The target is archaeal translation initiation factor 2 subunit beta: MKYEEMLKKGRDNLPNSVLNEDRFAIPKIRGHLQGNKTVLSNFLQIADTLGRNPDFMLKYILKELATPGEIKKPLVILGRKVGASKINEKVDSFAKKYVLCKICGKPETKLTKKNRIAFIKCNACGAKYSLN

The starting nanobody, numbered sequentially: QVQLQESGGGLVQAGGSLRLSCTYSGQIDLNDAIGWFRQAPGKERETVATIQWLSGTTQYADAVKGRFTISRDNAKDTVYLEMNSLKPEDTAVYYCASLRYERLRYTIDNWGQGTQVTVSS

Predicted structure:
């Protein structure tokens, strides 16, 4: 399945969270195949939407996909062919693990570290909790 | 706010090696980075090397690639700059600095006091 076809398919099924006020929706990955590589056009936008450094998000995604890759601004290049649905699955996993507040579900969070303990601090509901 | 303290500067002969240390404390935003900068007499402060807190991604100035290595020891809350094959043009005050990340850019948030490195010919 071509990237554009997958992206259009997801777009045509516009998530109810966009239509239901207050629900956060992560933008779907956009890109195309180029030879044996995958070119992502909006990865940096997604990282910005999640409030995270794109190098950190990419490191997580590359590990989960078991593939090399790099940021070549404004694009991200993956070292093999990878489908958009698989990439979106890993982006959702990243957000659940590192971005979304476990109390209120909202993405307005920061990752901080003090005394070797990493915390998520939610600016929406005020929750603060350690990772693991 | 991250507090920074440099050490390890000194006098070394050309071709020699030196390791700088930057001890850090306080609350860290894991989106951010920390790095080494230097300022030679009469020149502007320039980036030497940076390392991102969470990803560990490094960047180096062209003038030091292959000779300098930035690294972290999380157990000691310390960032190192290993400087090998030192040249007289590496003579400068070296500063540790915290870097705030916003939208693909870093801005300097806080500076250390600096440590002098002098490379003699």
């Amino acid at each position: 399945m071509k990237y554009e076809e997958m992206l259009k398919k997801g777009r045509d099924n516009l998530p109810n969270s966009v239509l239901n006020e207050d629900r956060f929706a992560i933008p779907k990955i956009r890109g195309h195949l180029q030879g044996n590589k995958t070119v992502l056009s909006n990865f940096l936008q997604i990282a910005d939407t999640l409030g995270r450094n794109p190098d950190f998000m990419l490191k997580y995604i590359l590990k989960e996909l078991a593939t090399p890759g790099e940021i070549k601004k404004p694009l991200v290049i993956l070292g093999r062919k990878v489908g958009a649905s698989k990439i979106n699955e890993k982006v959702d996993s990243f957000a659940k693990k590192y971005v979304l507040c476990k109390i209120c579900g909202k993405p307005e969070t920061k990752l901080t570290k003090k005394n070797r303990i990493a915390f998520i601090k939610c600016n929406a509901c005020g929750a603060k909790y350690s990772l693991n | 706010q991250v507090q920074l303290q440099e050490s390890g500067g000194g006098l070394v002969q050309a071709g020699g090696s030196l390791r700088l240390s930057c001890t850090y404390s306080g609350q860290i935003d894991l989106n951010d980075a920390i790095g080494w900068f230097r300022q030679a007499p009469g020149k502007e402060r320039e980036t030497v090397a940076t390392i991102q807190w969470l990803s560990g991604t490094t960047q180096y100035a062209d003038a030091v690639k292959g000779r300098f290595t930035i690294s972290r020891d999380n157990a000691k809350d310390t960032v190192y700059l290993e400087m090998n094959s030192l040249k007289p043009e590496d003579t400068a005050v070296y500063y540790c600095a915290s870097l705030r990340y916003e939208r693909l850019r870093y801005t300097i948030d806080n500076w250390g006091q600096g440590t002098q490195v002098t490379v003699s010919s």

All structures and binding effects here are computed predictions, not measurements.

## Variant 1: N31D, L54G, Y101F

In CDR1, N31 touches target R52 and hydrogen-bonds to target G51 and N53. CDR2's L54 rests against target F56, and CDR3's Y101 against target N53 and P54. So here's the deal: this variant is predicted to bind better, and it becomes the template.

D31 forms a salt bridge with target R52, F101 keeps the tyrosine's contacts, and G54 hardly reaches the target. Binder I28 and Q52 lose hydrogen bonds. The new charge pair plausibly helps, but no substitution is tested alone.

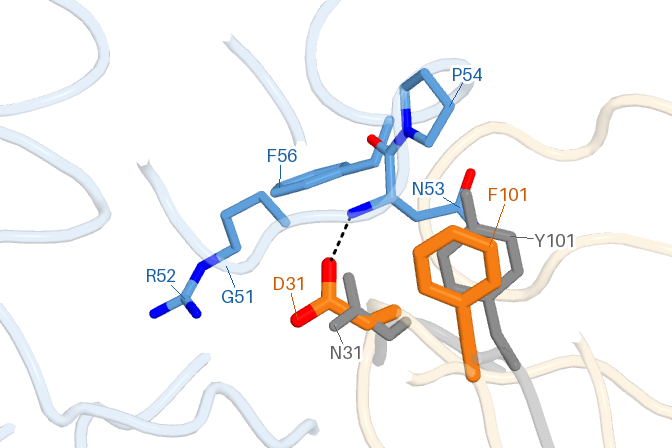
N31D and Y101F near target R52, N53 and P54, with old side chains gray, new ones orange and target residues blue. Here and below, any dashes link polar atoms that lie close in one sampled model; the text goes by what most predictions agree on, which may be fewer bonds.

## Variant 2: D29E, G54P, S55Y

Binder D29 grazes target K110 through T112, G54 skims target F56 and K59, and S55 sits against target D55 and K59. This form is expected to grip far less tightly. No reliable pose emerges. Proline could strain CDR2 or tyrosine could crowd it, but their effects can't be separated.

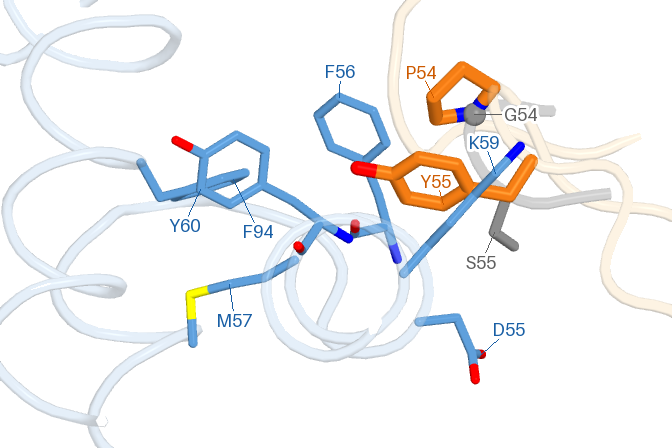
S55Y and G54P overlaid on the earlier pose, near target D55, F56 and K59.

## Variant 3: F101L

The binder's F101 ring lies against target N53 and P54. This variant's predicted binding falls far short of the template's, and its placement is uncertain. Leucine is still hydrophobic, so the likely loss is the flat aromatic face, a good partner for proline.

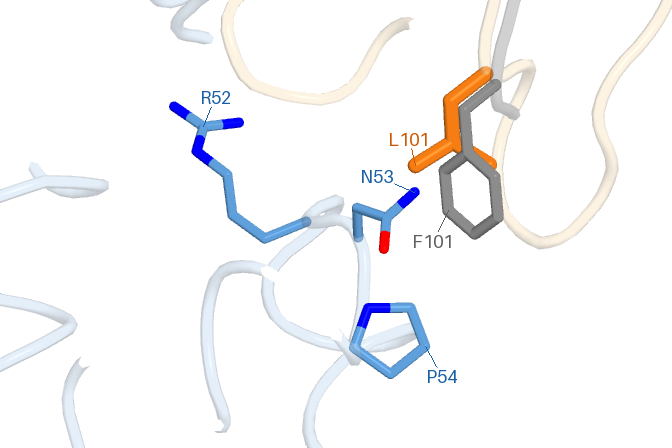
F101L overlaid on the earlier pose, beside target R52, N53 and P54.

## Variant 4: G54R, F101L, Y106N

Binder G54 makes little contact, F101 covers target N53 and P54, and CDR3's Y106 hydrogen-bonds to that same asparagine. There is reason to expect much weaker binding. The complex is unresolved, and since F101L does that alone, we learn little about the other substitutions.

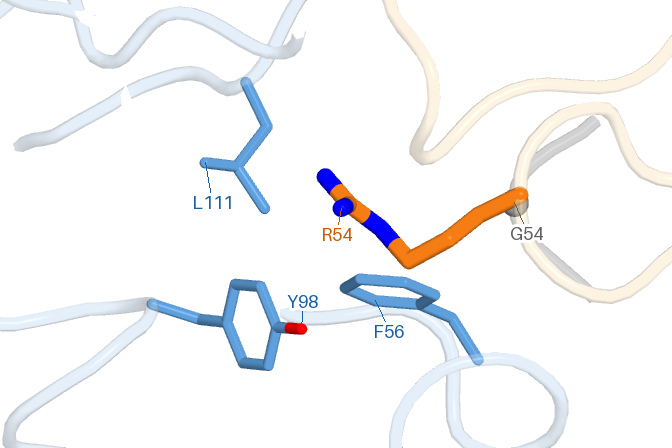
G54R overlaid on the earlier pose, near target F56, Y98 and L111.

## Variant 5: D29I, L30K, D31Q

In CDR1, D29 is peripheral, L30 nestles against target F56, L111 and K113, and D31 pairs with target R52. My note on this one reads: probably a much worse binder, going by the prediction. It has no dependable pose. Removing both acids and adding lysine may suit this basic surface poorly.

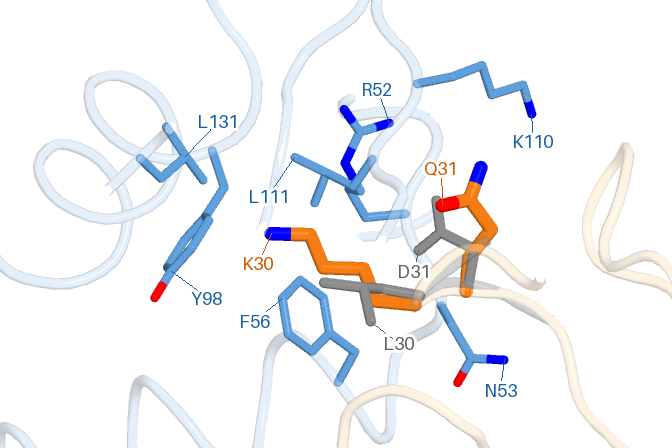
D31Q and L30K overlaid on the earlier pose, near target R52, F56 and L111.

## Variant 6: Q52S

CDR2's Q52 leans on target N53 and D55. Here the upshot is worse predicted binding. Serine only brushes those residues, so it is probably too short to fill the space.

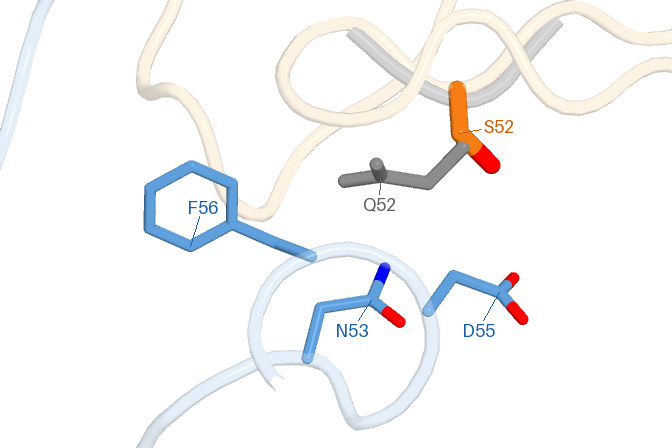
Q52S beside target N53, D55 and F56.

## Variant 7: I28V

CDR1's I28 has only glancing contact with target T112 and K113. The valine form is predicted to grip more tightly and becomes the template.

V28 settles against target K113 and restores a backbone hydrogen bond to it that variant 1 lost. Binder D29 gains a salt bridge to target K110, although L30 leaves target F56 and Q52 leaves target D55. Better seating of CDR1 along the target strand may explain the gain.

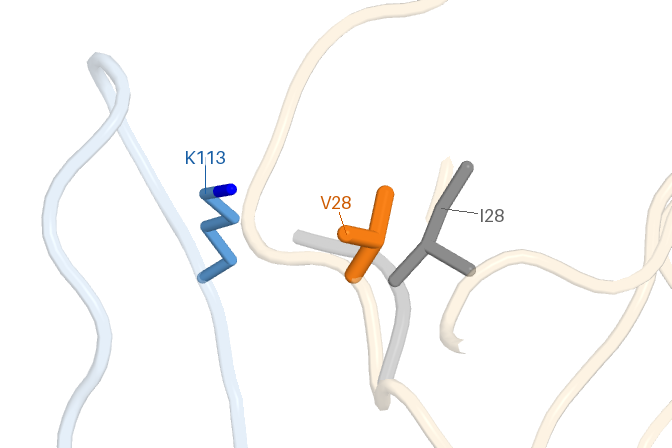
I28V next to target K113.

## Variant 8: V28Y

Binder V28 meets target K113 through both packing and a backbone hydrogen bond. The variant's computed binding roughly parallels the template's, so valine stays.

Tyrosine keeps both interactions, suggesting that backbone pairing matters more here than size. Framework residues N74, A75 and D77 engage target R116, perhaps offsetting the lost links from binder D29 to target K110 and binder L104 to target L44.

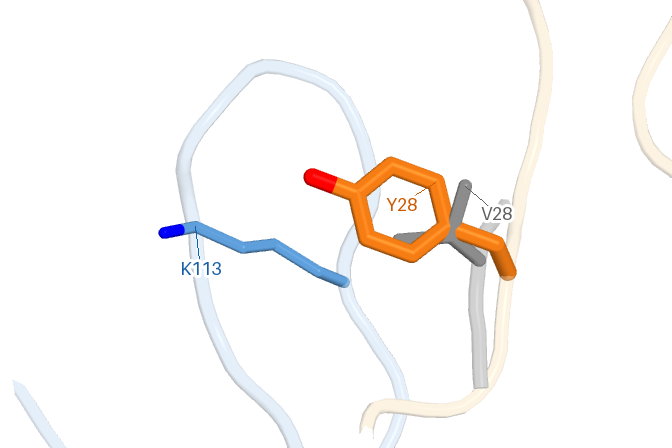
V28Y next to target K113.

## Variant 9: V28L, S55G, Y106P

Binder V28 pairs with target K113, S55 touches target D55 and K59, and Y106 hydrogen-bonds to target N53. Expect these substitutions to make binding far weaker. No convincing complex results. Position 28 accepts even tyrosine, so I suspect the lost hydroxyls or altered loop flexibility at 55 and 106.

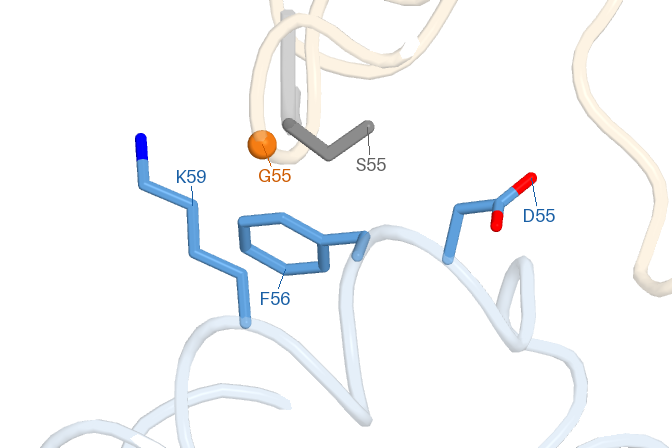
S55G overlaid on the earlier pose, near target D55, F56 and K59.

## Variant 10: D31L

Binder D31 makes the salt bridge to target R52 and hydrogen-bonds with target N53. The modelled verdict is a much worse binder, with no trustworthy pose. Leucine is similar in shape but can neither pair with arginine nor accept a side-chain hydrogen bond, which likely explains the drop.

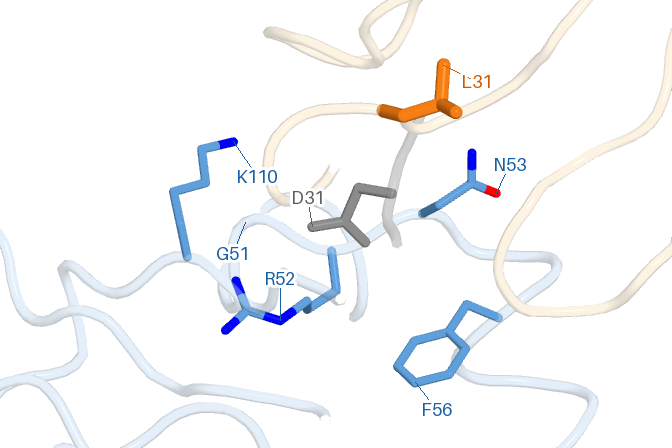
D31L overlaid on the earlier pose, near target G51, R52 and N53.

## Variant 11: L104Y

CDR3's L104 fits against target L44, D48 and P54. The story with L104Y is that it is predicted to bind worse. Tyrosine keeps target L44 and D48 but loses P54, and binder R103 packs less against D48. The ring seems to fit this helical patch less snugly.

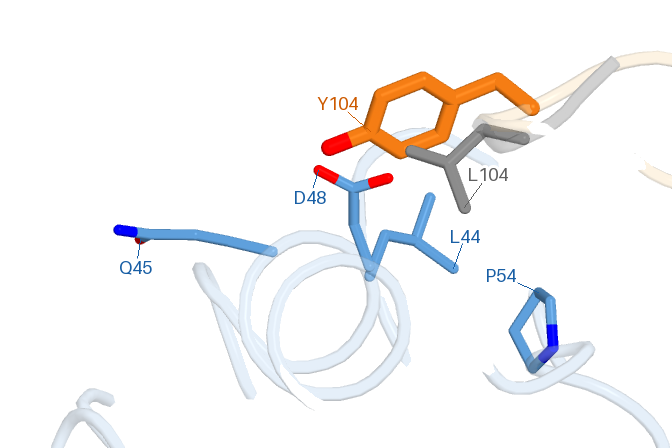
L104Y among target L44, Q45, D48 and P54.

## Variant 12: L30R

Binder L30 lies against target L111 and K113, with a backbone hydrogen bond to L111. The arginine form should grip far less tightly, according to the prediction. Its position is unresolved; plausibly, a positive charge is unwelcome between a leucine and a lysine.

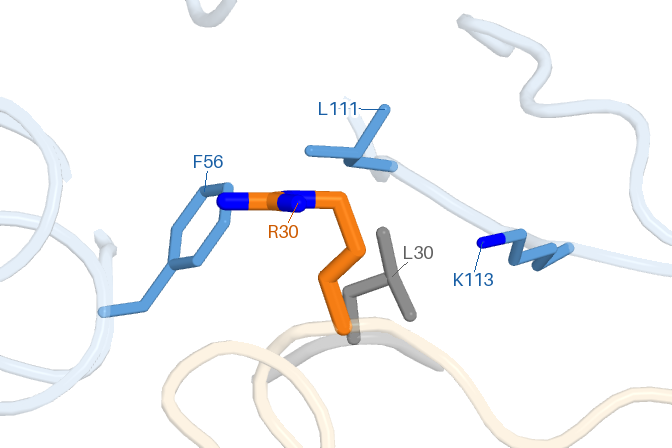
L30R overlaid on the earlier pose, near target F56, L111 and K113.

## Variant 13: D29S, F101L, L104I

Binder D29 pairs with target K110, F101 covers target N53 and P54, and L104 contacts target L44, D48 and P54. Predicted binding badly underperforms the template's, without a credible pose. F101L could account for that, leaving the other substitutions unjudged.

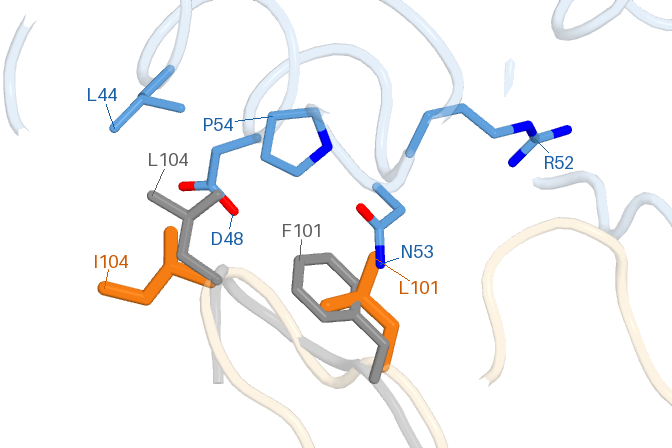
L104I and F101L overlaid on the earlier pose, near target L44, D48 and P54.

## Variant 14: F101V

Binder F101 presents its ring to target N53 and P54. There are grounds to expect far weaker binding with valine. As with leucine, no firm placement emerges, strengthening the inference that this site needs a broad aromatic surface.

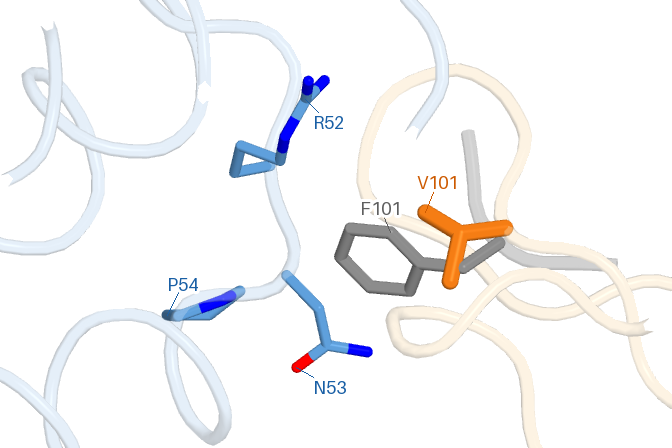
F101V overlaid on the earlier pose, beside target R52, N53 and P54.

## Variant 15: S55R

Binder S55 tucks against target D55 and K59. Mark this one as probably a much worse binder in the model. The pose is uncertain. Arginine could in principle pair with target D55, but its bulk and its charge near target K59 may prevent that.

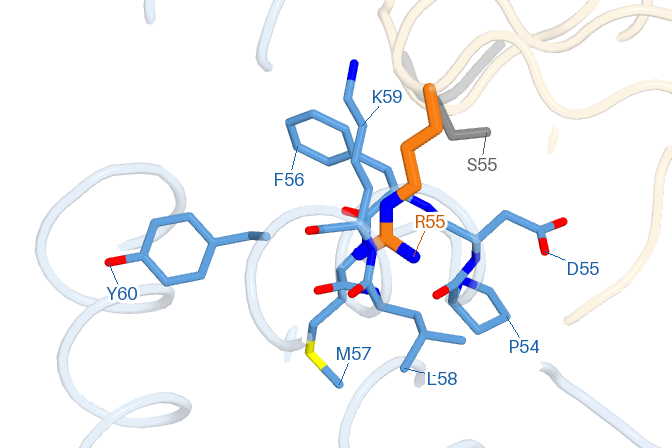
S55R overlaid on the earlier pose, near target D55, F56 and K59.

## Variant 16: L30G

Binder L30 combines backbone pairing to target L111 with packing against L111 and K113. The bottom line is far worse predicted binding, with no settled pose. Glycine can still make backbone hydrogen bonds, so the leucine side chain itself seems necessary, as L30R also suggests.

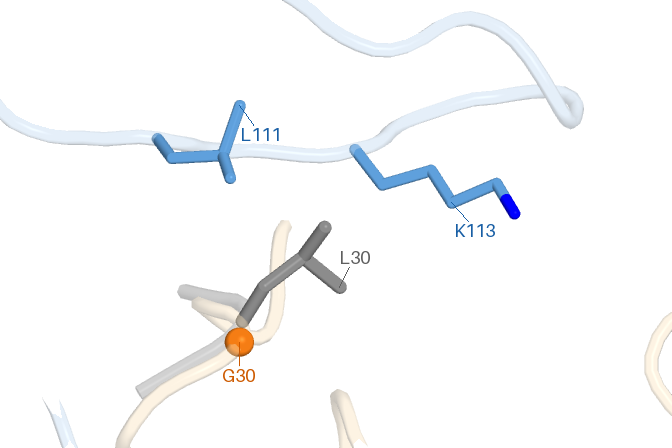
L30G overlaid on the earlier pose, beside target L111 and K113.

## Variant 17: L30I, L104M, Y106R

Binder L30 contacts target L111 and K113, L104 contacts target L44, D48 and P54, and Y106 hydrogen-bonds to target N53. This form's expected grip is far looser, and it can't be placed reliably. Y106R is the most drastic chemical change, but either leucine replacement could contribute.

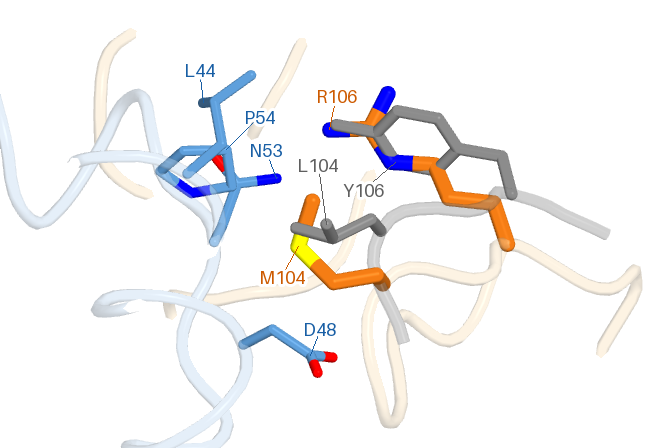
L104M and Y106R with target L44, D48, N53 and P54.

## Variant 18: S55N

Binder S55 sits against target D55 and K59. The variant's computed binding trails the template's by a wide margin.

Asparagine keeps target K59 but loses D55. Binder Q52 gains a hydrogen bond to target D55 while leaving N53, and binder T57 and R103 lose packing. As with arginine, extra bulk may unsettle CDR2, though these shifts don't fully explain so large a drop.

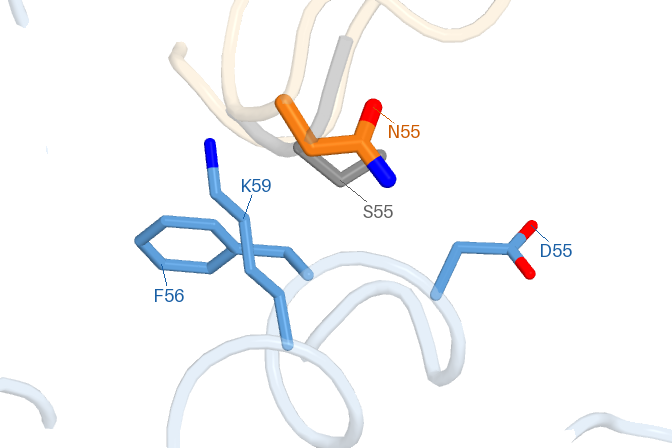
S55N near target D55, F56 and K59.

## What this target wants

The best design is variant 7, carrying I28V, N31D, L54G and Y101F. It has a confidently modelled interface and is predicted to bind far better than the start.

Its sequence: QVQLQESGGGLVQAGGSLRLSCTYSGQVDLDDAIGWFRQAPGKERETVATIQWGSGTTQYADAVKGRFTISRDNAKDTVYLEMNSLKPEDTAVYYCASLRFERLRYTIDNWGQGTQVTVSS

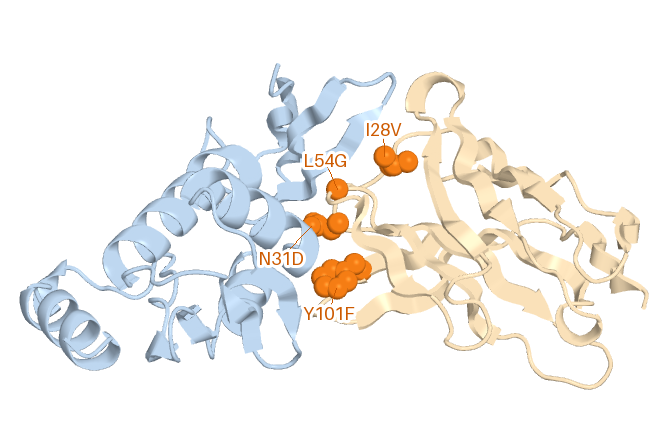
The final complex, target pale blue and binder pale orange, with side chains that differ from the start as orange spheres.

The predictions favor a CDR1 whose backbone pairs with target L111 and K113. Keep leucine at binder position 30, and valine or tyrosine at 28. Aspartate at 31 complements target R52, while aspartate at 29 can reach target K110, though that bridge appears replaceable.

In CDR2, they favor glutamine's reach at 52 and a small serine at 55. In CDR3, they favor an aromatic ring at 101 over target N53 and P54, and leucine at 104 against target L44 and P54. Binder R103 pairs with target D48 and Y106 with target N53, but neither is tested alone.

Avoid arginine or glycine at binder position 30, leucine at 31, serine at 52, larger residues at 55, aliphatic replacements at 101 and tyrosine at 104.